Shaping a nanobody against ribosomal protein eL27

How can a nanobody cover a patch where greasy side chains lie among arginines and lysines? Burying nonpolar surface is favorable, but taking water away from a charge is costly unless a partner replaces it. This is the problem posed by large ribosomal subunit protein eL27 from Pyrobotrys stellatus.

Target sequence: MVKFLKSGKVVVVLSGRFAGKKAVIVRNFDDGTSSRPYGHALVVGLQKEPRKVTKRQSQKKQAKKSTLKTFIKTVNYNHLMPTRYTLDVDFKGVAAEAQENPTKKVEARKECKKLLEEKFKTGKNRWFFTKLRF

Starting nanobody: EVQLVESGGGVVQPGGSLRLSCAASGFTISDAPTYWYRQAAGIERELIASIGIYGDTDYVDSVKGRFTISRDNSENTMYLQMNSLRAEDTGLYYCAKLDYERLLRALDTGGDAAVWGQGTLVTVSS

Modelled complex:
């Protein structure tokens, strides 16, 4: 299972506050680090999914319903379930900044939110943006 | 058929203890992550404890130190030991098993990703 926990892999968080939420691996640490001597990954996930948007709705309403809320978290491999899916969004630079500096955490969360909202608006990967019943 | 059956709920005074059981059939309890959830009136069901296939456990802050999740593979049963119970612990307690095939279907179709029990009621009142 460790072999399948790589950058871009979509996972489901299995424990804690975000259990049942979908996330994408940004960076994996198969052998751990000095501060976390176990297999773990930095993930970006959806805390709150966007609502369905239709063409009949006004531009103002479409923009409001397209919003989502993200989280960035370091998670033990034992608390992640891999899926067969991959999401093609590059979070590496932005999510890494959130790990380094509290001031940069707010900016990183905002940028991850923008990247995922842009992906949502393309209409691709709808399965990622659909609330998982769990 | 995969089934989960909760038992052990009841009425208890604040500060008391209860032990909930989740009997599994149709699968081996240690082959999938399993979970305890609770649902208070008017609130969405919340995860409170988990046990992974390797025996690793996790808890939400509100129950940490008071509740202990465990399993007995010879009985094919998961347990929740609840100590120092409080009025806010009142609710319907469910066990759940993550099902990988249901998870894959839920990613495509939006259905449930888990198999649930029917629930057991815990009431903490004086």
């Amino acid at each position: 299972m460790v072999k399948f926990l790589k950058s871009g892999k979509v996972v489901v968080v299995l424990s804690g506050r975000f259990a049942g939420k979908k996330a994408v691996i940004v960076r994996n640490f198969d052998d751990g680090t000095s501060s976390r001597p176990y297999g773990h990954a930095l993930v970006v996930g959806l805390q709150k999914e966007p609502r369905k948007v239709t063409k009949r709705q006004s531009q103002k309403k479409q923009a409001k319903k397209s919003t989502l809320k993200t989280f960035i978290k370091t998670v033990n491999y034992n608390h992640l379930m891999p899926t067969r899916y991959t999401l093609d969004v590059d979070f590496k630079g932005v999510a890494a900044e959130a790990q380094e500096n509290p001031t940069k955490k707010v900016e990183a969360r905002k940028e991850c939110k923008k990247l995922l909202e842009e992906k949502f608006k393309t209409g691709k990967n709808r399965w990622f943006f659909t609330k998982l019943r769990f | 058929e995969v089934q989960l059956v909760e038992s052990g709920g009841g009425v208890v005074q604040p500060g008391g203890s209860l032990r909930l059981s989740c009997a599994a059939s149709g699968f081996t309890i240690s082959d999938a992550p399993t979970y305890w959830y609770r649902q208070a009136a008017g609130i969405e069901r919340e995860l409170i404890a988990s046990i992974g296939i390797y025996g690793d456990t996790d808890y939400v802050d509100s129950v940490k130190g008071r509740f202990t999740i465990s399993r007995d593979n010879s009985e094919n049963t998961m347990y929740l030991q609840m100590n120092s119970l409080r009025a806010e612990d009142t609710g319907l307690y469910y066990c759940a098993k993550l099902d990988y095939e249901r998870l894959l279907r839920a990613l495509d179709t939006g259905g449930d990703a888990a198999v649930w029990g029917q629930g057991t009621l815990v009431t903490v009142s004086s």

All structures and outcomes here are computed predictions, with no experiment behind them. Numbering runs sequentially along each chain rather than by an antibody scheme, and residues belong to the binder unless marked as the target's. Each step is compared with the template, the best design so far.

Step 1. Q: What does Y54T+A114L do to the starting design? A: The modelled interface improves greatly, and this becomes the template. The start has no reliable placement on the target. Now L114 in CDR3 rests against target F134, while T54 in CDR2 grazes target N78 and H79. Leucine plausibly covers the aromatic ring better than alanine, but this step cannot divide the credit.

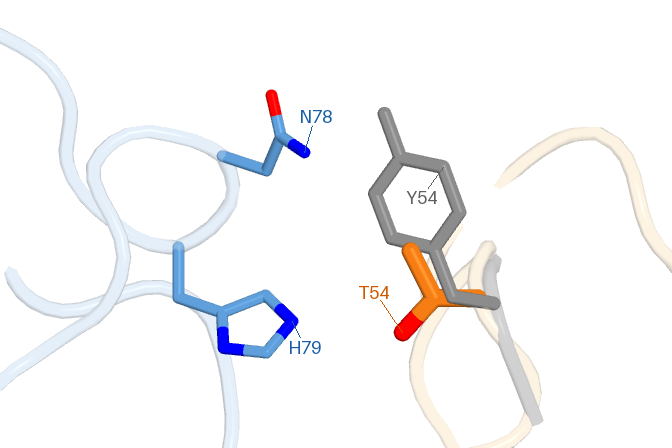
Y54T near target N78 and H79, with the old binder laid onto the new pose, the old side chain gray, the new one orange and target residues blue. These views use one predicted model apiece and draw its polar contacts as dashes; only those that persist from model to model count as bonds in the text.

Step 2. Q: What follows from D112N in CDR3? A: Predicted affinity is about the same, and the template stays. Aspartate brushes target R133, and asparagine brushes target R133 and F134. The salt bridge from D108 to target R84 goes, while contacts form with target L14, S15 and G16, perhaps in compensation.

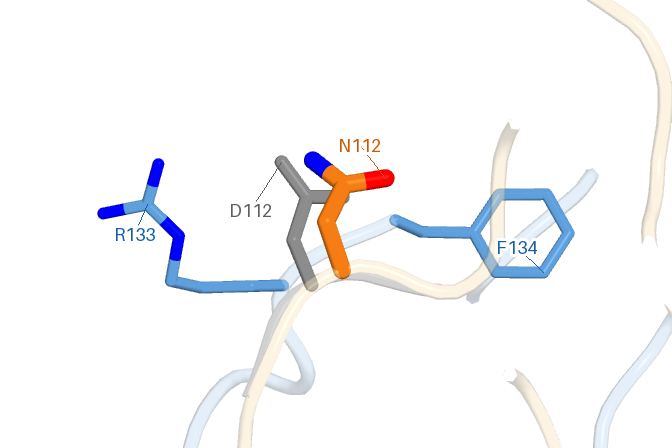
D112N beside target R133 and F134.

Step 3. Q: How does A32V+L114A fare? A: By the model, it is far less likely to bind. Position 32 in CDR1 has no lasting target contact with either side chain. A114 only skims target F134, where leucine packs, so lost nonpolar contact is a reasonable suspect, although A32V may contribute.

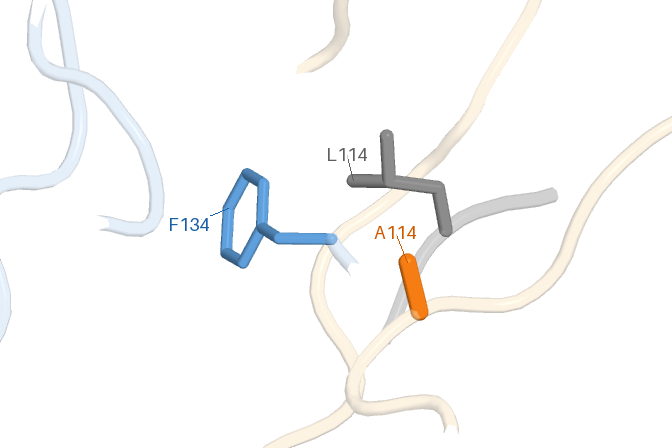
L114A beside target F134.

Step 4. Q: What about A32V+D108E+L114A? A: The combination is predicted to be very harmful. In the template, D108 in CDR3 pairs with target R84 and L114 lies against target F134, but the variant cannot be placed reliably. Since the other two changes are damaging without it, we learn little about D108E.

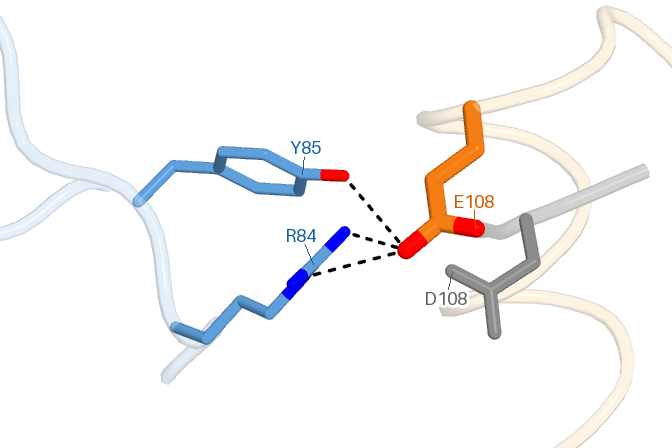
D108E with target R84 and Y85.

Step 5. Q: What happens with R102I+T109S in CDR3? A: The modelled interface deteriorates sharply, leaving no dependable pose. Neither original residue touches the target steadily, so direct contacts do not explain this. An effect on the loop's shape is possible.

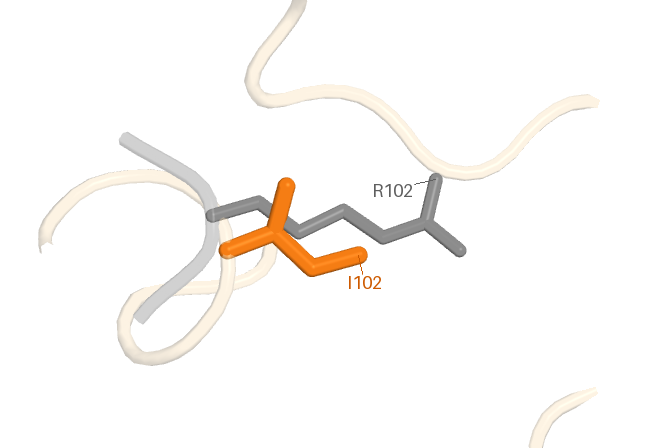
R102I, with the old binder laid onto the new pose.

Step 6. Q: What does P33D do in CDR1? A: Predicted affinity is higher, and D33 enters the template. Proline grazes target L14, and aspartate grazes target L14 and S15. Elsewhere, S50 and D58 settle against target G16 and R17, respectively. The benefit may therefore be indirect, arising from how the neighboring loop sits.

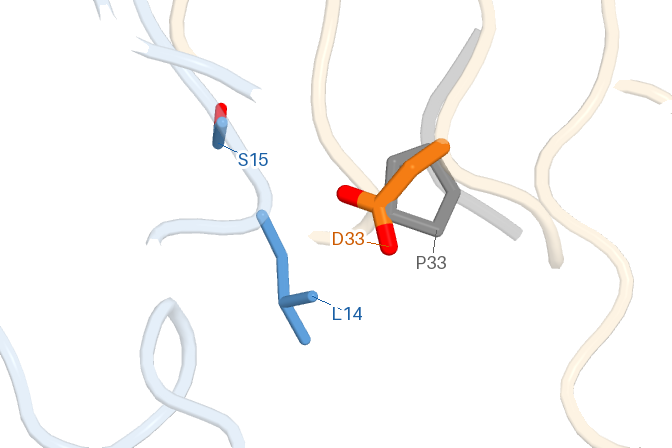
P33D near target L14 and S15.

Step 7. Q: What is the effect of L114A alone? A: The design is far less likely to bind, by the model. Leucine packs against target F134, and with alanine no convincing pose remains. This isolates position 114 and suggests that a methyl group is too small to cover the ring.

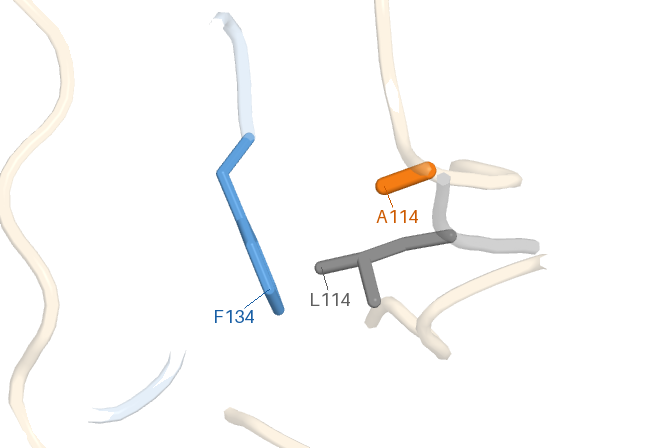
L114A with target F134.

Step 8. Q: How does CDR3 respond to L98F+L103M+G111W? A: Predicted affinity is much lower. In the template, L98 lies against target L14 and F134, L103 meets target M81, and G111 skims target R133. The variant has no trustworthy placement. Crowding by larger side chains could be responsible, but no single change can be blamed.

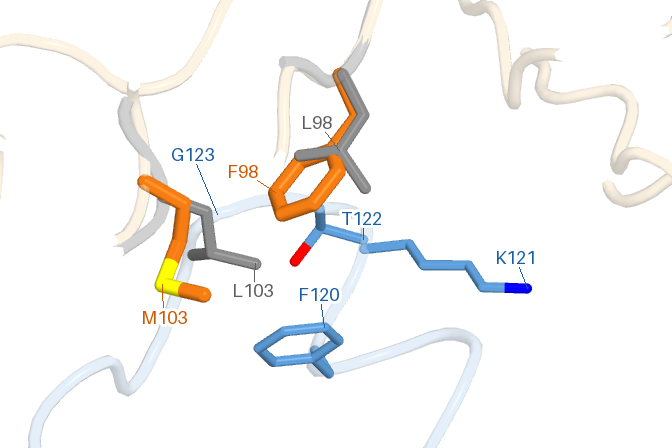
L98F and L103M with target F120, K121, T122 and G123, the old binder laid onto the new pose.

Step 9. Q: Where does Y35V in CDR1 lead? A: It is predicted to be very harmful, and the pose becomes uncertain. Tyrosine hydrogen-bonds to the backbone of target L14 and presses against target A19 and F134. Valine has neither the hydroxyl nor the reach, so it probably fails at both jobs.

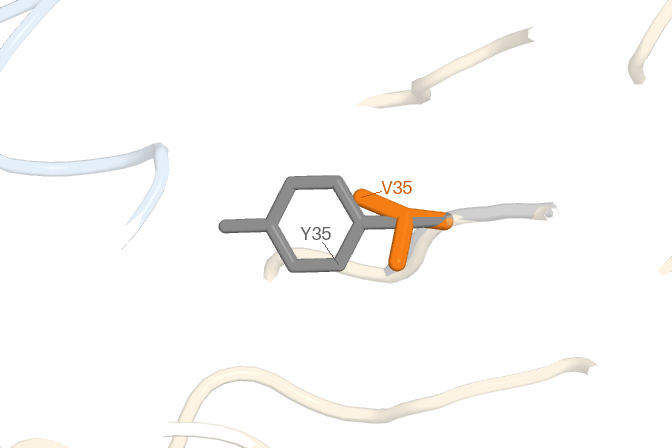
Y35V, with the old binder superimposed on the new pose.

Step 10. Q: What does L103M do by itself? A: The modelled interface deteriorates greatly. Methionine keeps leucine's contact with target M81 and also reaches target V12 and L132. Among other shifts, however, Y35 leaves target A19, and framework residues E44 and L47 lose target K131 and R17. The longer side chain may reseat the binder, gaining locally at a cost elsewhere.

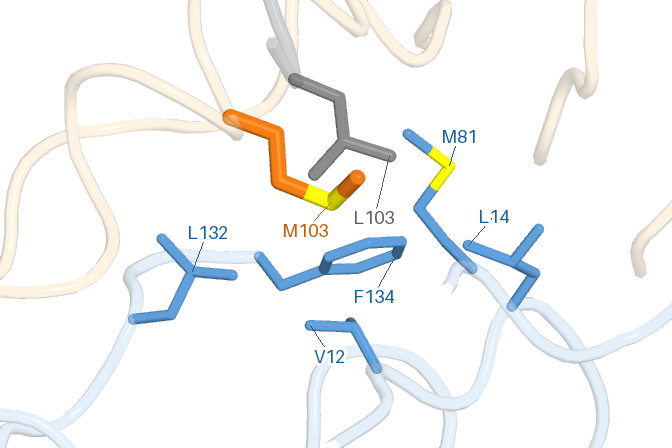
L103M among target V12, L14, M81, L132 and F134.

Step 11. Q: How does D112S turn out? A: Binding is much less likely, according to the model. Both side chains only brush target R133 and F134, which explains little. Although some packing appears elsewhere, Y37 loses its hydrogen bond to the backbone of target F134, and S50 and D58 stop packing against target G16 and R17. Those losses may matter more.

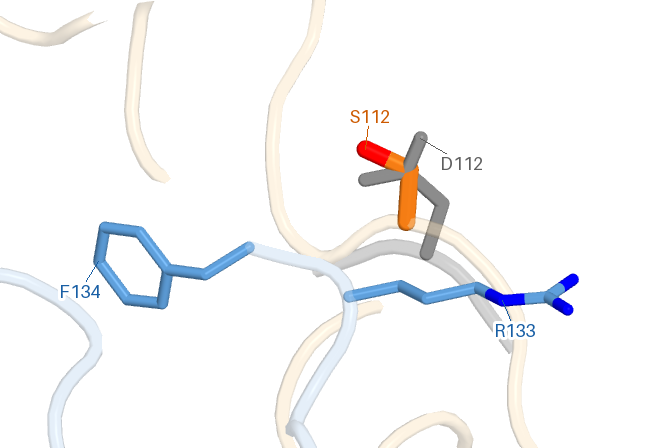
D112S beside target R133 and F134.

Step 12. Q: What comes of L107I+D112Y in CDR3? A: Predicted affinity is lower. Isoleucine retains target T83 and W127, trades target L132 for V12, and hydrogen-bonds through its backbone to target W127. Y112 leans on target R133. The losses seen in step 11 recur, hinting at position 112, though the two changes are not separated.

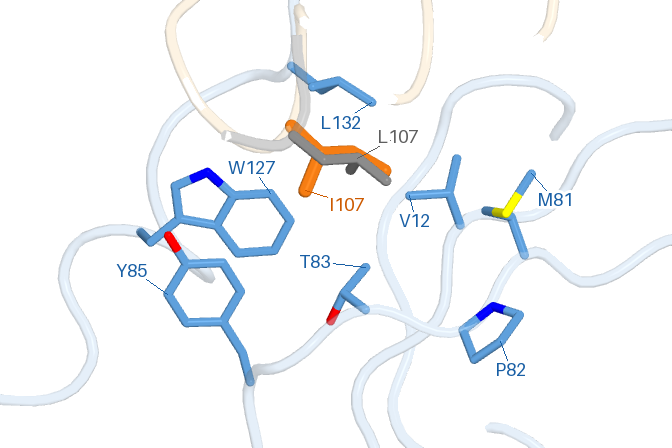
L107I with nearby target residues including V12, T83, W127 and L132.

Step 13. Q: And T54Y+D112S? A: The pair is predicted to be strongly harmful. Threonine's hydrogen bond to target H79 gives way to a tyrosine that bonds to target N78 and packs against both residues. S112 replaces Y37 in bonding to the backbone of target F134. Because D112S alone does great harm on this template, tyrosine's share is unknown.

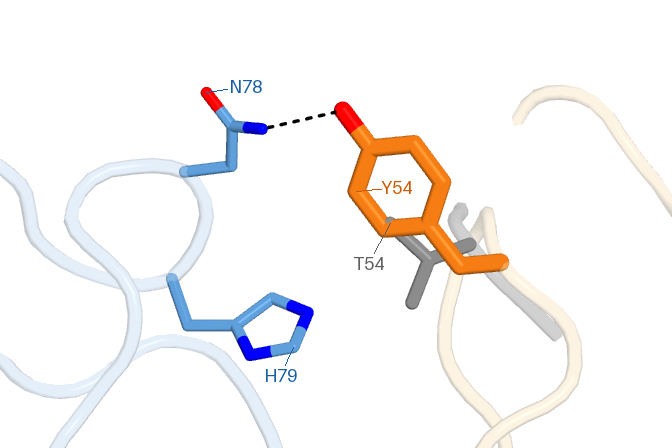
T54Y beside target N78 and H79.

Step 14. Q: What does D33S bring? A: The modelled interface deteriorates. Serine, like aspartate, lightly touches target L14 and S15. Farther away, L107 loses its packing against target W127, which may outweigh gains such as a salt bridge between D112 and target R133.

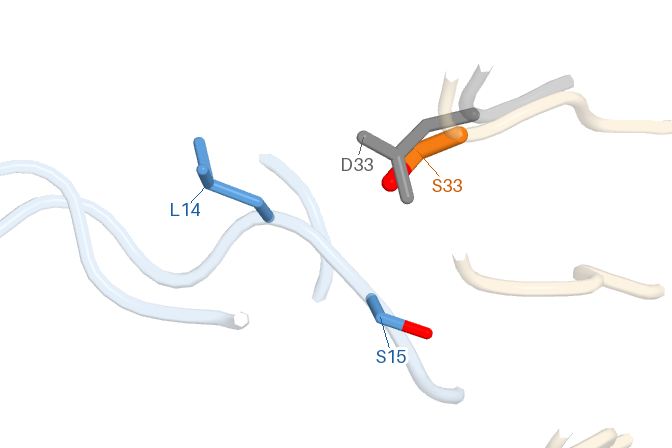
D33S near target L14 and S15.

Step 15. Q: How does D33P+I53L+D112S fare? A: Predicted affinity is slightly higher, and all three changes enter the template. Unlike I53, L53 in CDR2 engages target H79, through packing and a hydrogen bond from its own backbone. P33 grazes target L14 and H79. S112 and A113 now bond to the backbone of target F134, while Y37 lets go of it and A113 releases target R133. D33P undoes an earlier gain and D112S is harmful alone, so I53L may compensate, or the changes may depend on one another.

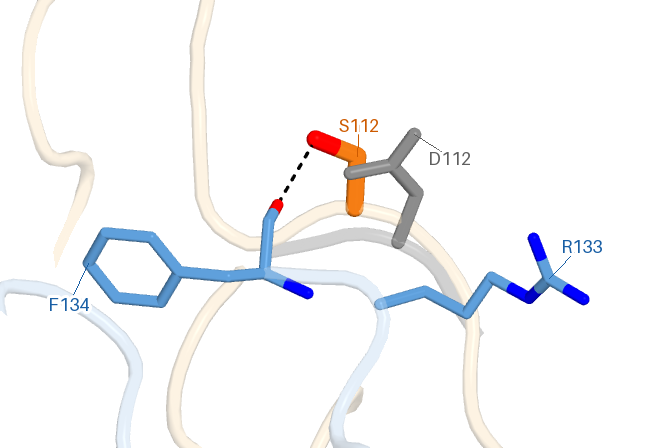
D112S with target R133 and F134.

Step 16. Q: What happens with P33D+I51L+Y59D? A: The modelled interface is about as good, and the template is retained. D33 remains peripheral. In CDR2, L51 loses a faint contact with target S15, and D59, like tyrosine, only skims target R17. T54 and D56 take over target H79 from L53, possibly an even trade, while D58 loses its salt bridge to target K73.

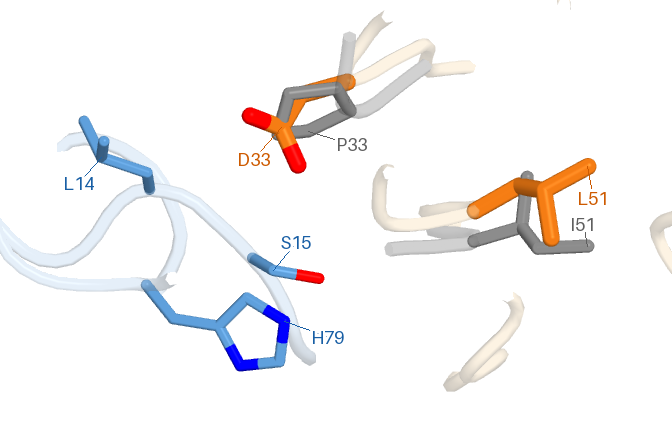
P33D and I51L near target L14, S15 and H79.

Step 17. Q: What does L53T do? A: It is predicted to be harmless but brings no gain, so L53 stays. Threonine keeps the backbone hydrogen bond to target H79 and replaces leucine's packing with further hydrogen bonding. Histidine offers both a flat face and polar nitrogens, which may explain why either partner serves.

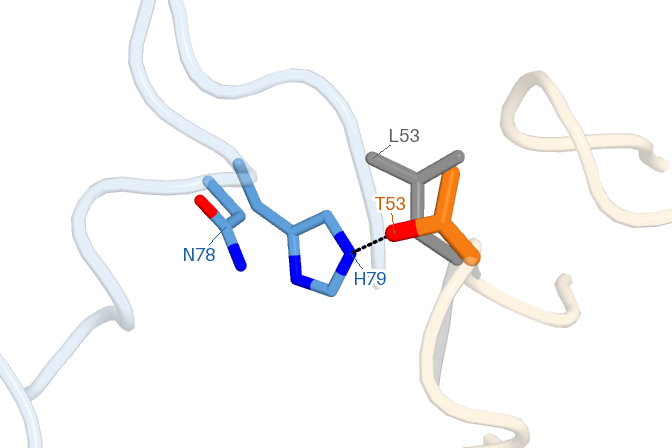
L53T beside target N78 and H79.

Step 18. Q: What about D108E alone? A: Predicted affinity is essentially unchanged, and the template keeps D108. Both acids form a salt bridge with target R84, whose flexible side chain presumably accommodates the extra length.

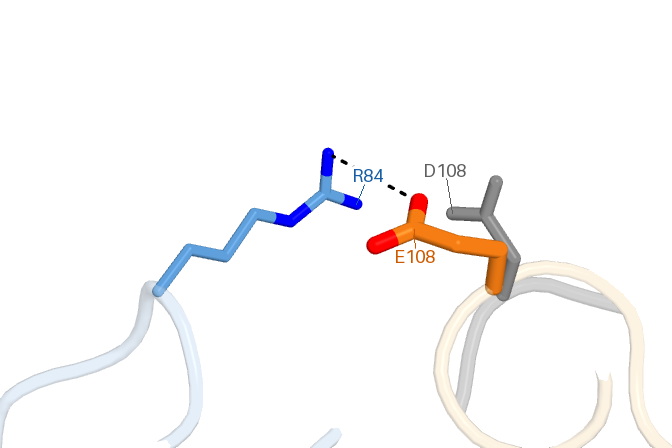
D108E beside target R84.

The best design overall is the template from step 15. It differs from the start by I53L+Y54T+D112S+A114L and is far more likely to bind, by the model, with a confidently predicted interface.

Final nanobody: EVQLVESGGGVVQPGGSLRLSCAASGFTISDAPTYWYRQAAGIERELIASIGLTGDTDYVDSVKGRFTISRDNSENTMYLQMNSLRAEDTGLYYCAKLDYERLLRALDTGGSALVWGQGTLVTVSS

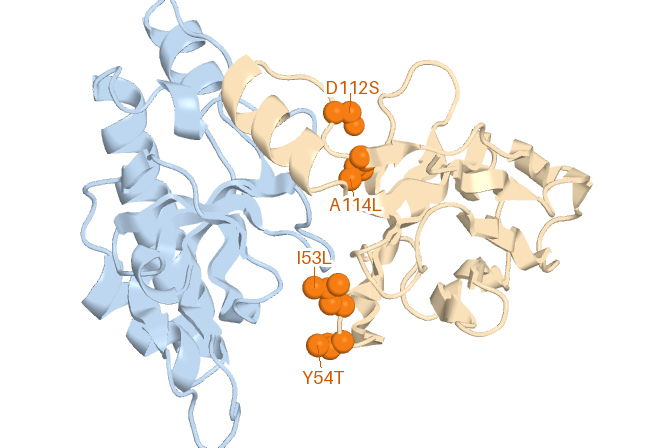
The whole final complex, with the target pale blue, the binder pale orange and side chains that differ from the start as orange spheres.

What, then, does this target want? The predictions favor nonpolar cover for its terminal F134, supplied by L114, L98 and Y35, with the tyrosine also bonding to the backbone of target L14. They favor leucine at 103 against target M81, alongside L107 against target T83, W127 and L132. Around this core, acids meet the target's positive charges: E44 pairs with target K131, D58 with target K73, D61 with target R17, and either acid at 108 with target R84. Leucine or threonine at 53 suits target H79, while S112 and A113 hold the backbone of target F134.

The predictions argue against shrinking L114 or Y35, putting methionine at 103, and assuming that CDR3 residues without target contacts are free to vary. Choices at 33 and 112 are best judged together with the rest of the design, and any new contact should be weighed against what is lost elsewhere.